Client: Here is the target, a Dabb family protein from Thiotrichales: MFKHCVFVKFNPSVSETERQKIYSQLEALREQLSGWLGFVAGANITTEVGMDKGYNGGFIIDFADEAALQAYQDNATHKQIAAQLVAAAQGGVEGIMVFDMHLA

And here is the starting minibinder, 75 residues long: SFIVEAAENIIDNLDYLSDEEILSLVREVVDEFKRMGDEASEDERDAMILLAGYAGMGSSPGAKRAFRIAQAALQ

Predicted complex (target, then binder):
């Protein structure tokens, strides 16, 4: 199982409604792809001062295997949604952190 | 629409355009988008979002500047 974790420094001008539109489009890809085990998205609510590092939101997708993760990454609709995410991030791609974990 | 067609053309040719060309073209599209204000269609707004996103994936100084200008126009 793989956890595809994506954390974002959303621009302060990007509303929660705008964030939810991006998350909804990502979750909708589940209808086109197989091997999605879960999807969660939300705000960073940490109270640990200084530990957020500016990352104020994000999402986690659980994939059954590497092939499912790769199919998601290669999907053309995913590329357009990724562009929307980059447009919403402080510094573009510099405001996005991707952390992929393989869980045995 | 000029916004939609121009944004698509810039995106399709990002790998072949110089930094100066990217910045000049993006500025023209952004100026028209700002001029339209509330009259901009949802399709035109979506095109601006994609243009900003694709510019923001770039690491060149021109791409980064184009990203900042396009992102600011979406506010």
């Amino acid at each position: 199982m793989f956890k595809h974790c994506v954390f974002v420094k959303f621009n302060p001008s990007v509303s929660e409604t705008e964030r939810q539109k991006i998350y909804s489009q990502l979750e909708a890809l589940r209808e086109q792809l197989s091997g999605w085990l879960g999807f969660v998205a939300g705000a960073n609510i940490t109270t640990e001062v200084g530990m957020d590092k500016g990352y104020n939101g994000g999402f986690i997708i659980d994939f059954a295997d590497e092939a499912a993760l790769q199919a998601y990454q290669d999907n053309a609709t995913h590329k357009q949604i990724a562009a929307q995410l980059v447009a919403a991030a402080q510094g573009g791609v510099e405001g996005i952190m991707v952390f992929d974990m393989h869980l045995a | 629409s000029f916004i939609v067609e121009a944004a698509e053309n810039i995106i399709d040719n990002l790998d072949y355009l110089s930094d100066e060309e990217i910045l000049s073209l993006v500025r023209e599209v952004v100026d028209e988008f700002k001029r339209m204000g509330d009259e901009a269609s949802e399709d035109e707004r979506d095109a601006m979002i994609l243009l900003a996103g694709y510019a923001g994936m770039g690491s060149s100084p021109g791409a980064k500047r184009a990203f900042r200008i396009a992102q600011a126009a979406l506010q």

Where do they meet?

Consultant: The binder's third and fourth helices cover a helical stretch of the target around Ala83, Val86 and Ala87, plus the loop containing Gly91 and Gly92. The site also offers polar partners in target Ser13, Glu18 and Lys21. All structures and binding effects discussed here are computed predictions, not laboratory measurements. Each design alters the best binder so far, called the baseline.

Client: What does methionine 36 to leucine do?

Consultant: It is predicted to be strongly deleterious. Met36, in the binder's second helix, has no stable contact with the target, yet the leucine design cannot be placed reliably. The contacts don't explain this.

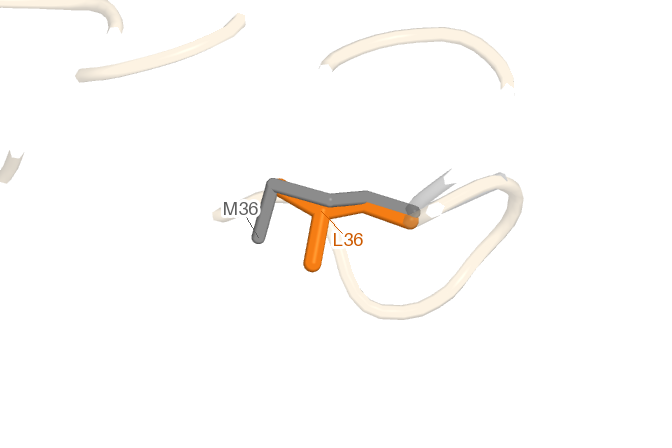
Methionine 36 to leucine, overlaid on the baseline pose, with the old side chain gray and the new orange; target residues, blue in close-ups, are too distant to appear. Throughout, dashed lines are the polar contacts of just the one model drawn; the description keeps to bonds found in a majority of the models.

Client: And tyrosine 54 to histidine, in the third helix?

Consultant: That design underperforms badly in silico. Binder Tyr54 rests against target Ala83, while histidine leaves no dependable binding arrangement. A smaller, more polar ring may cover alanine's methyl group poorly.

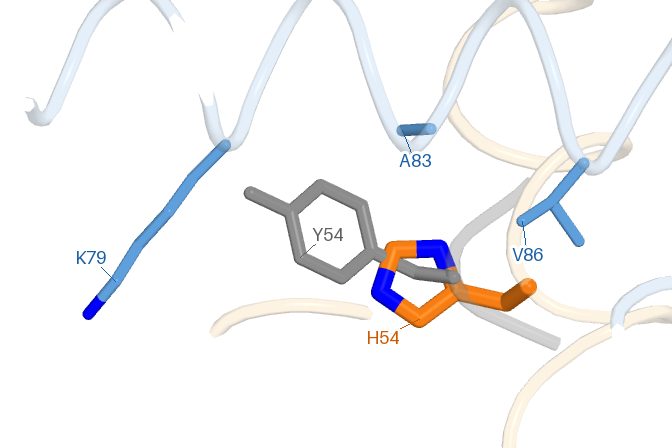
Tyrosine 54 to histidine, overlaid on the baseline pose, beside target Lys79, Ala83 and Val86.

Client: What about methionine 57 to isoleucine with glutamine 71 to tryptophan?

Consultant: The pair is predicted to be highly deleterious. Binder Met57 nestles against target Ala82, Ala83 and Val86, and binder Gln71 hydrogen-bonds to the backbone of target Ala87 and Ala89. With the replacements, placement becomes uncertain. Either isoleucine's branching or the loss of glutamine's amide could be responsible.

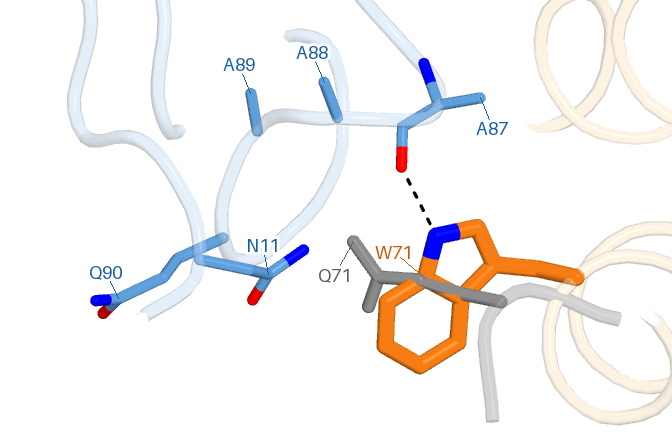
Glutamine 71 to tryptophan, near target Asn11, Ala87 and Ala89.

Client: How does tyrosine 54 to isoleucine fare with phenylalanine 67 to alanine?

Consultant: It underperforms by a wide margin in silico. Phe67, in the binder's fourth helix, lies against target Gly91 and Gly92, whose lack of side chains lets a ring approach the backbone. Removing both rings probably sacrifices packing, and no convincing complex emerges.

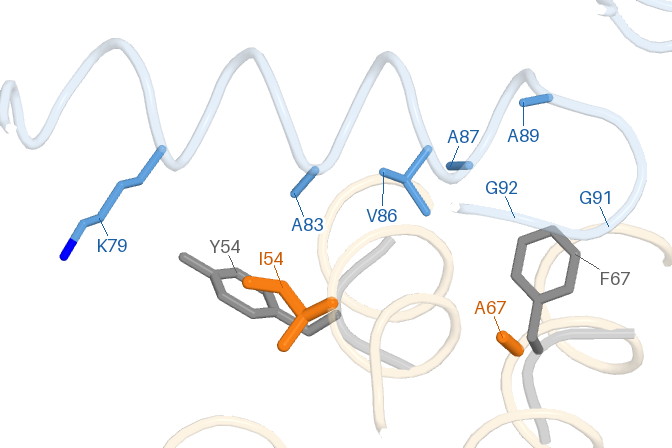
Tyrosine 54 to isoleucine and phenylalanine 67 to alanine, overlaid on the baseline pose, with target Ala83, Gly91 and Gly92.

Client: And isoleucine 49 to methionine with glutamine 71 to aspartate?

Consultant: This is predicted to be deleterious. Binder Ile49 sits against target Gln84, whereas methionine only grazes target Ala83, Gln84 and Ala87. Binder Asp71 brushes target Ala87 without the backbone hydrogen bonds. Aspartate is shorter and lacks glutamine's donor group, which plausibly contributes.

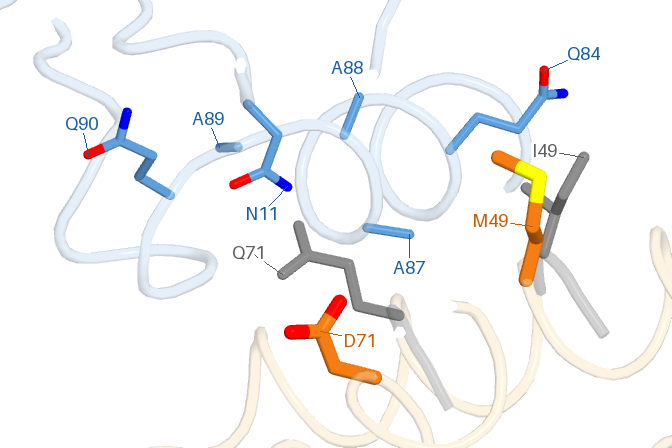
Isoleucine 49 to methionine and glutamine 71 to aspartate, with target Gln84, Ala87 and Ala89.

Client: Suppose we combine glycine 53 to serine, glycine 56 to serine and phenylalanine 67 to leucine?

Consultant: The design underperforms severely in silico, with no trustworthy placement. In the baseline's third helix, Gly53 skims target Ala83, Val86 and Ala87, and Gly56 shares a backbone hydrogen bond with target Val93. Serines might crowd this close approach, while leucine lacks a flat face for the target's glycines.

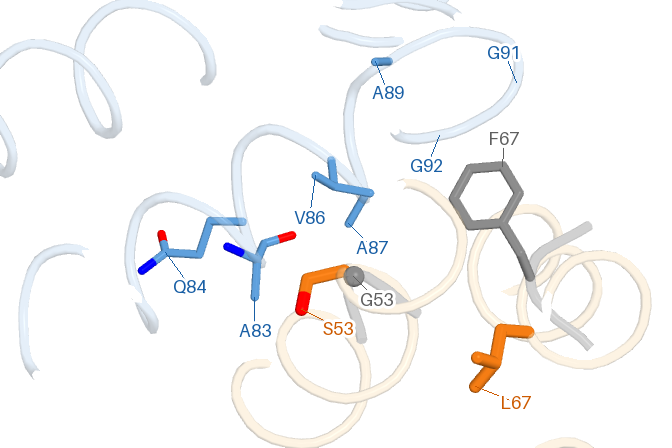
Phenylalanine 67 to leucine and glycine 53 to serine, overlaid on the baseline pose, with target Ala83, Val86 and Gly91.

Client: What follows from leucine 50 to tyrosine, phenylalanine 67 to alanine and glutamine 71 to leucine?

Consultant: Together they are predicted to be very deleterious. Binder Leu50 only lightly meets target Gln80 and Ala83, and the new contacts are unresolved. Losing the ring and amide that face the target's loop seems a likely cause, though nothing is isolated.

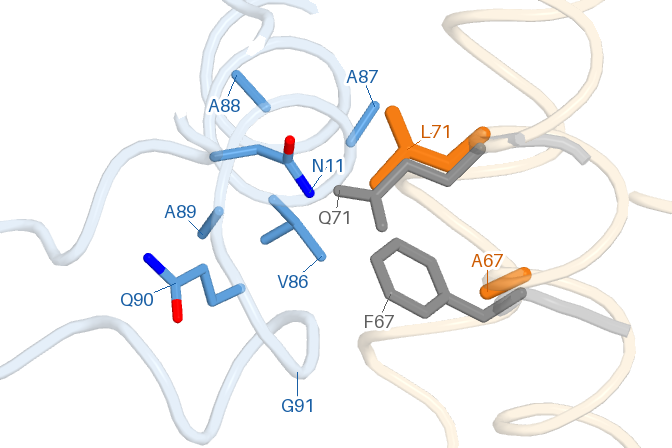
Glutamine 71 to leucine and phenylalanine 67 to alanine, overlaid on the baseline pose, with target Ala87, Ala89 and Gly91.

Client: And isoleucine 49 to alanine, glycine 53 to alanine and glutamine 71 to valine?

Consultant: In silico, this greatly underperforms, leaving the binder's position in doubt. Binder Ala49 offers target Gln84 less surface, binder Ala53 adds bulk near the target helix, and valine's side chain cannot hydrogen-bond. Any of these could matter.

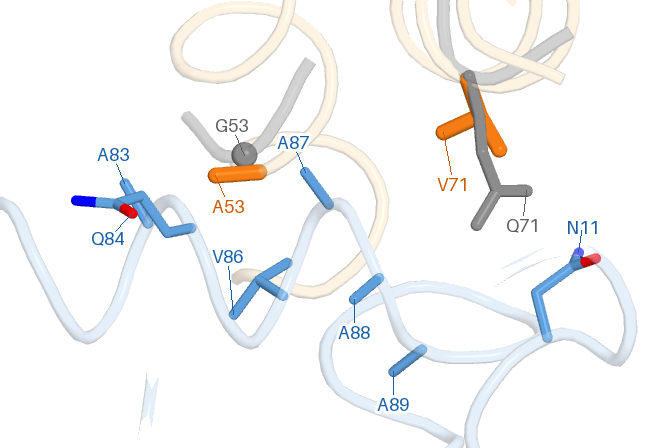
Glutamine 71 to valine and glycine 53 to alanine, overlaid on the baseline pose, with target Ala83, Ala87 and Ala89.

Client: How about glycine 56 to asparagine with glutamine 75 to asparagine?

Consultant: A strongly deleterious effect is predicted, without a reliable complex. Gln75, at the binder's tip, touches and hydrogen-bonds to target Ser13. Asparagine may fall short there, while at binder position 56 it may obstruct the approach to target Val93.

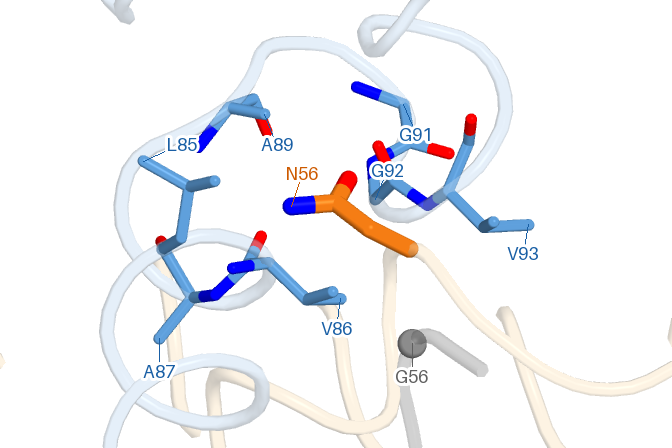
Glycine 56 to asparagine, overlaid on the baseline pose, with target Val86, Gly92 and Val93.

Client: What of methionine 57 to tryptophan plus phenylalanine 67 to lysine?

Consultant: It underperforms heavily in silico and finds no clear docking position. Tryptophan may be too bulky for methionine's place against the target helix, and lysine puts a charge where a ring covers the target's glycines.

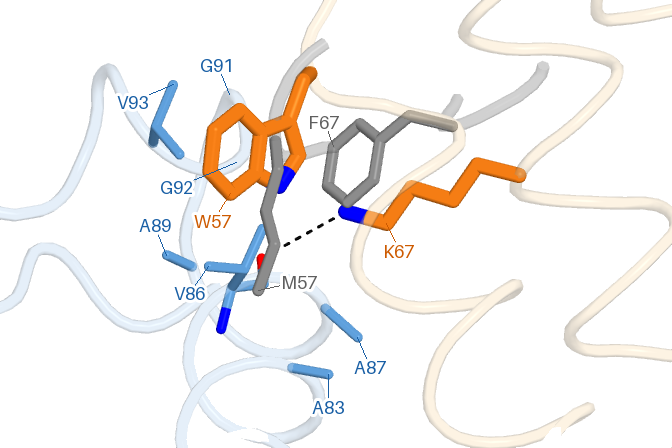
Methionine 57 to tryptophan and phenylalanine 67 to lysine, with target Ala83, Val86, Gly91 and Gly92.

Client: And leucine 50 to isoleucine, tyrosine 54 to phenylalanine and methionine 57 to glutamine?

Consultant: That combination is predicted to be severely deleterious. The original residues all meet target Ala83, but their replacements cannot be located with confidence. Polar glutamine on methionine's nonpolar patch is one suspect, although the effects aren't separated.

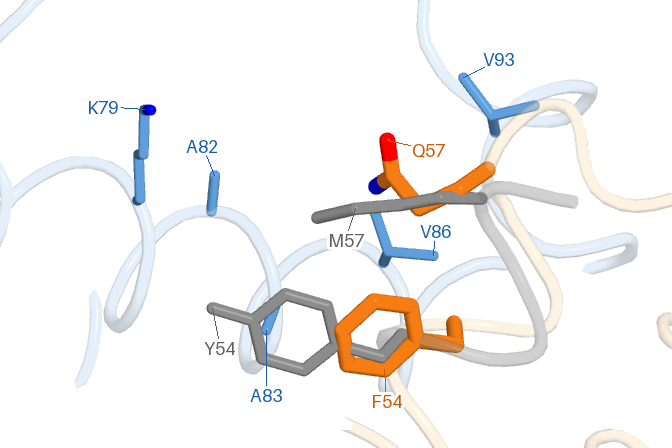
Methionine 57 to glutamine and tyrosine 54 to phenylalanine, overlaid on the baseline pose, with target Ala82, Ala83 and Val86.

Client: What happens with leucine 50 to phenylalanine, alanine 52 to histidine and glycine 56 to methionine?

Consultant: The design underperforms drastically in silico, with no credible arrangement. Every side chain grows, including where binder Ala52 grazes target Ala87 and binder Gly56 meets the target backbone. Crowding is a reasonable inference.

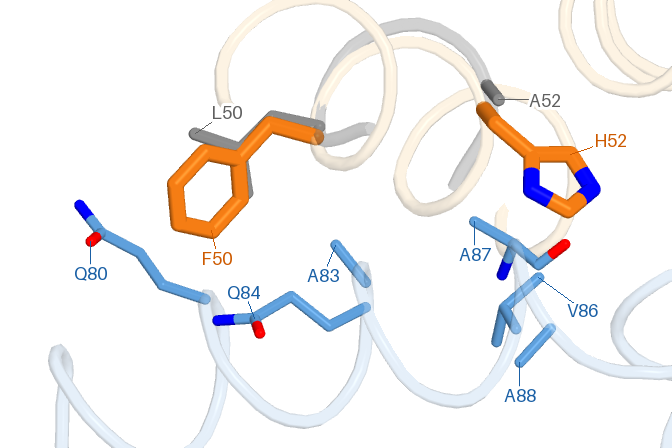
Leucine 50 to phenylalanine and alanine 52 to histidine, overlaid on the baseline pose, with target Gln80, Ala83 and Ala87.

Client: How about tyrosine 54 to phenylalanine with serine 59 to aspartate?

Consultant: This outperforms the baseline in silico, and both replacements carry forward. Binder Phe54 keeps the contact with target Ala83 and adds target Gln80. Position 59, in a binder loop, has no lasting target contact either way. Dropping the hydroxyl may let the ring settle better, but aspartate could also contribute.

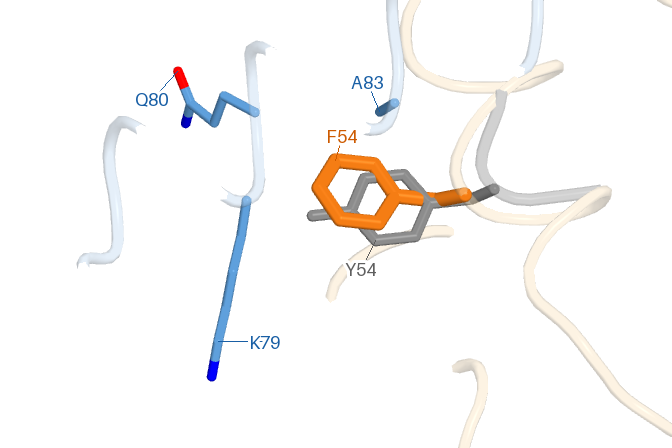
Tyrosine 54 to phenylalanine, with target Lys79, Gln80 and Ala83.

Client: What does alanine 6 to serine do?

Consultant: It is predicted to be beneficial and joins the baseline. Neither residue, in the binder's first helix, consistently touches the target, so the contacts leave the gain unexplained.

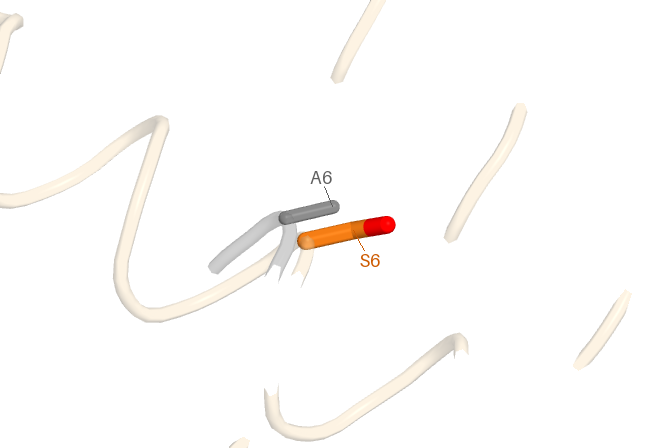
Alanine 6 to serine, with no target residue close enough to draw.

Client: And leucine 17 to isoleucine?

Consultant: That is predicted to be roughly neutral, so the baseline keeps Leu17. Both similar side chains sit in a binder loop without engaging the target.

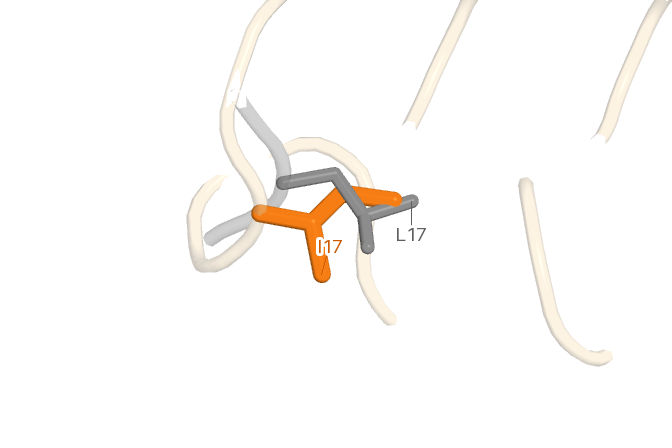
Leucine 17 to isoleucine, with no target residue near enough to show.

Client: What about aspartate 46 to isoleucine, leucine 50 to methionine and phenylalanine 67 to isoleucine?

Consultant: The design underperforms sharply in silico, and its placement is unreliable. In the current baseline, binder Asp46 forms a salt bridge with target Lys21, binder Leu50 skims the target helix, and binder Phe67 covers target Val86, Gly91 and Gly92. Isoleucine supplies neither the charge nor the flat ring, which may explain the loss.

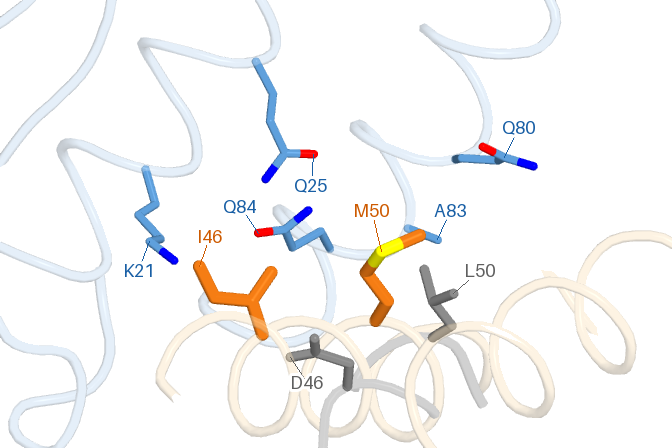
Leucine 50 to methionine and aspartate 46 to isoleucine, with target Lys21, Gln80 and Gln84.

Client: Suppose we combine phenylalanine 33 to tyrosine, glutamate 39 to serine and alanine 55 to valine?

Consultant: The set is predicted to be beneficial, and all three enter the baseline. They lie in the binder's second helix, a loop and its third helix, respectively, with no persistent target contact before or after. An effect on the binder's own fold is possible, but no single replacement can be credited.

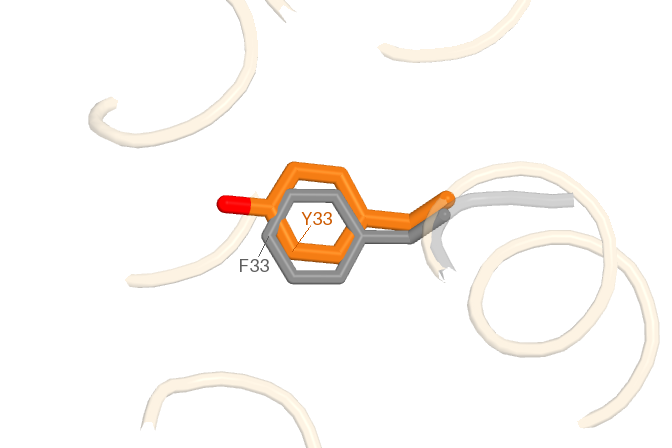
Phenylalanine 33 to tyrosine, with no target residue within drawing range.

Client: And arginine 45 to valine with alanine 52 to tyrosine?

Consultant: In silico, the pair underperforms greatly and gives no well-defined complex. Valine cannot reproduce binder Arg45's salt bridge with target Glu18, and tyrosine may be too large where alanine just reaches target Ala87.

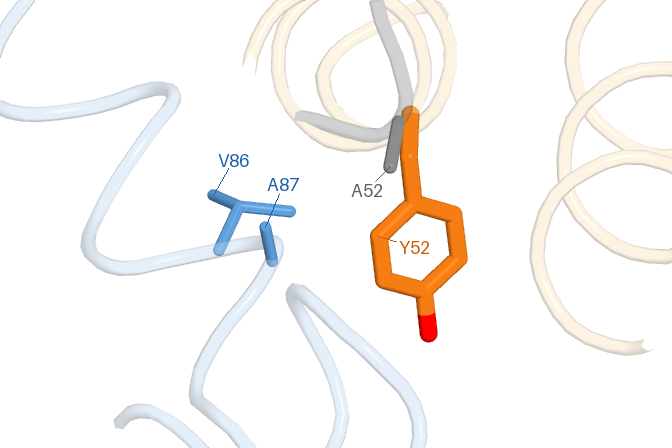
Alanine 52 to tyrosine, with target Val86 and Ala87.

Client: How does leucine 50 to tyrosine fare with phenylalanine 54 to isoleucine?

Consultant: It is predicted to be deleterious, so the baseline stands. Binder Leu50 now rests against target Gln80, and tyrosine adds target Ala83. However, binder Phe54 spans target Lys79, Gln80 and Ala83, while isoleucine keeps only Ala83. The lost ring coverage may outweigh tyrosine's added contact.

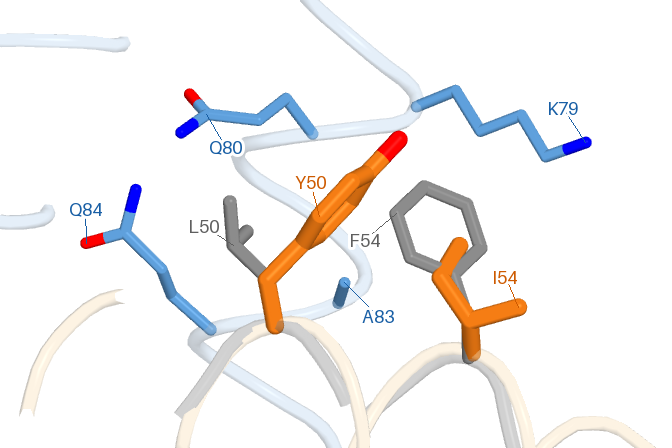
Phenylalanine 54 to isoleucine and leucine 50 to tyrosine, with target Lys79, Gln80, Ala83 and Gln84.

Client: Which design comes out best overall?

Consultant: The current baseline, which far outperforms the starting binder in silico: SFIVESAENIIDNLDYLSDEEILSLVREVVDEYKRMGDSASEDERDAMILLAGFVGMGDSPGAKRAFRIAQAALQ

It carries alanine 6 to serine, phenylalanine 33 to tyrosine, glutamate 39 to serine, tyrosine 54 to phenylalanine, alanine 55 to valine and serine 59 to aspartate. Among these, only Phe54 steadily contacts the target.

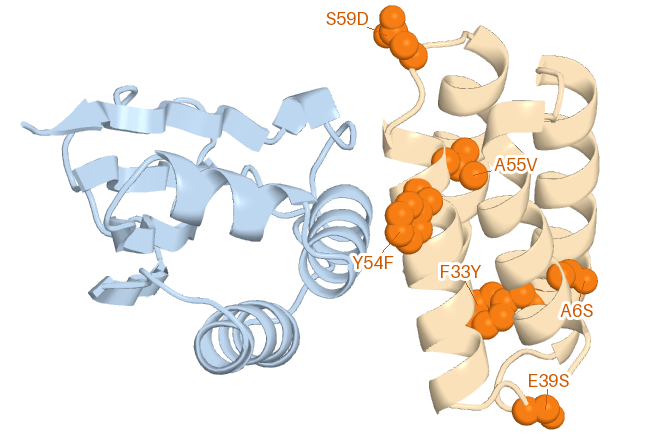
The final complex, with the target pale blue, the binder pale orange and side chains that differ from the start as orange spheres.

Client: So what does this target want from a binder?

Consultant: The predictions favor nonpolar side chains along the target helix: binder Ile49 against target Gln84, Leu50 against target Gln80, a hydrophobic ring at 54 over target Lys79, Gln80 and Ala83, and flexible Met57 against target Ala82, Ala83 and Val86. At the target's loop, they favor binder Phe67's flat ring over the glycines and binder Gln71's amide for backbone hydrogen bonds. Binder Arg45 supplies a positive charge for target Glu18, and binder Gln75 rests on target Ser13.

They disfavor enlarging binder Ala52, Gly53 or Gly56, removing the rings at 54 and 67, or giving up the amide at 71, though most of that evidence comes from combined replacements. Taken alone, histidine at binder position 54 and leucine at 36 are each predicted to be strongly deleterious, while serine at 6 is favored, so positions outside the interface deserve attention too.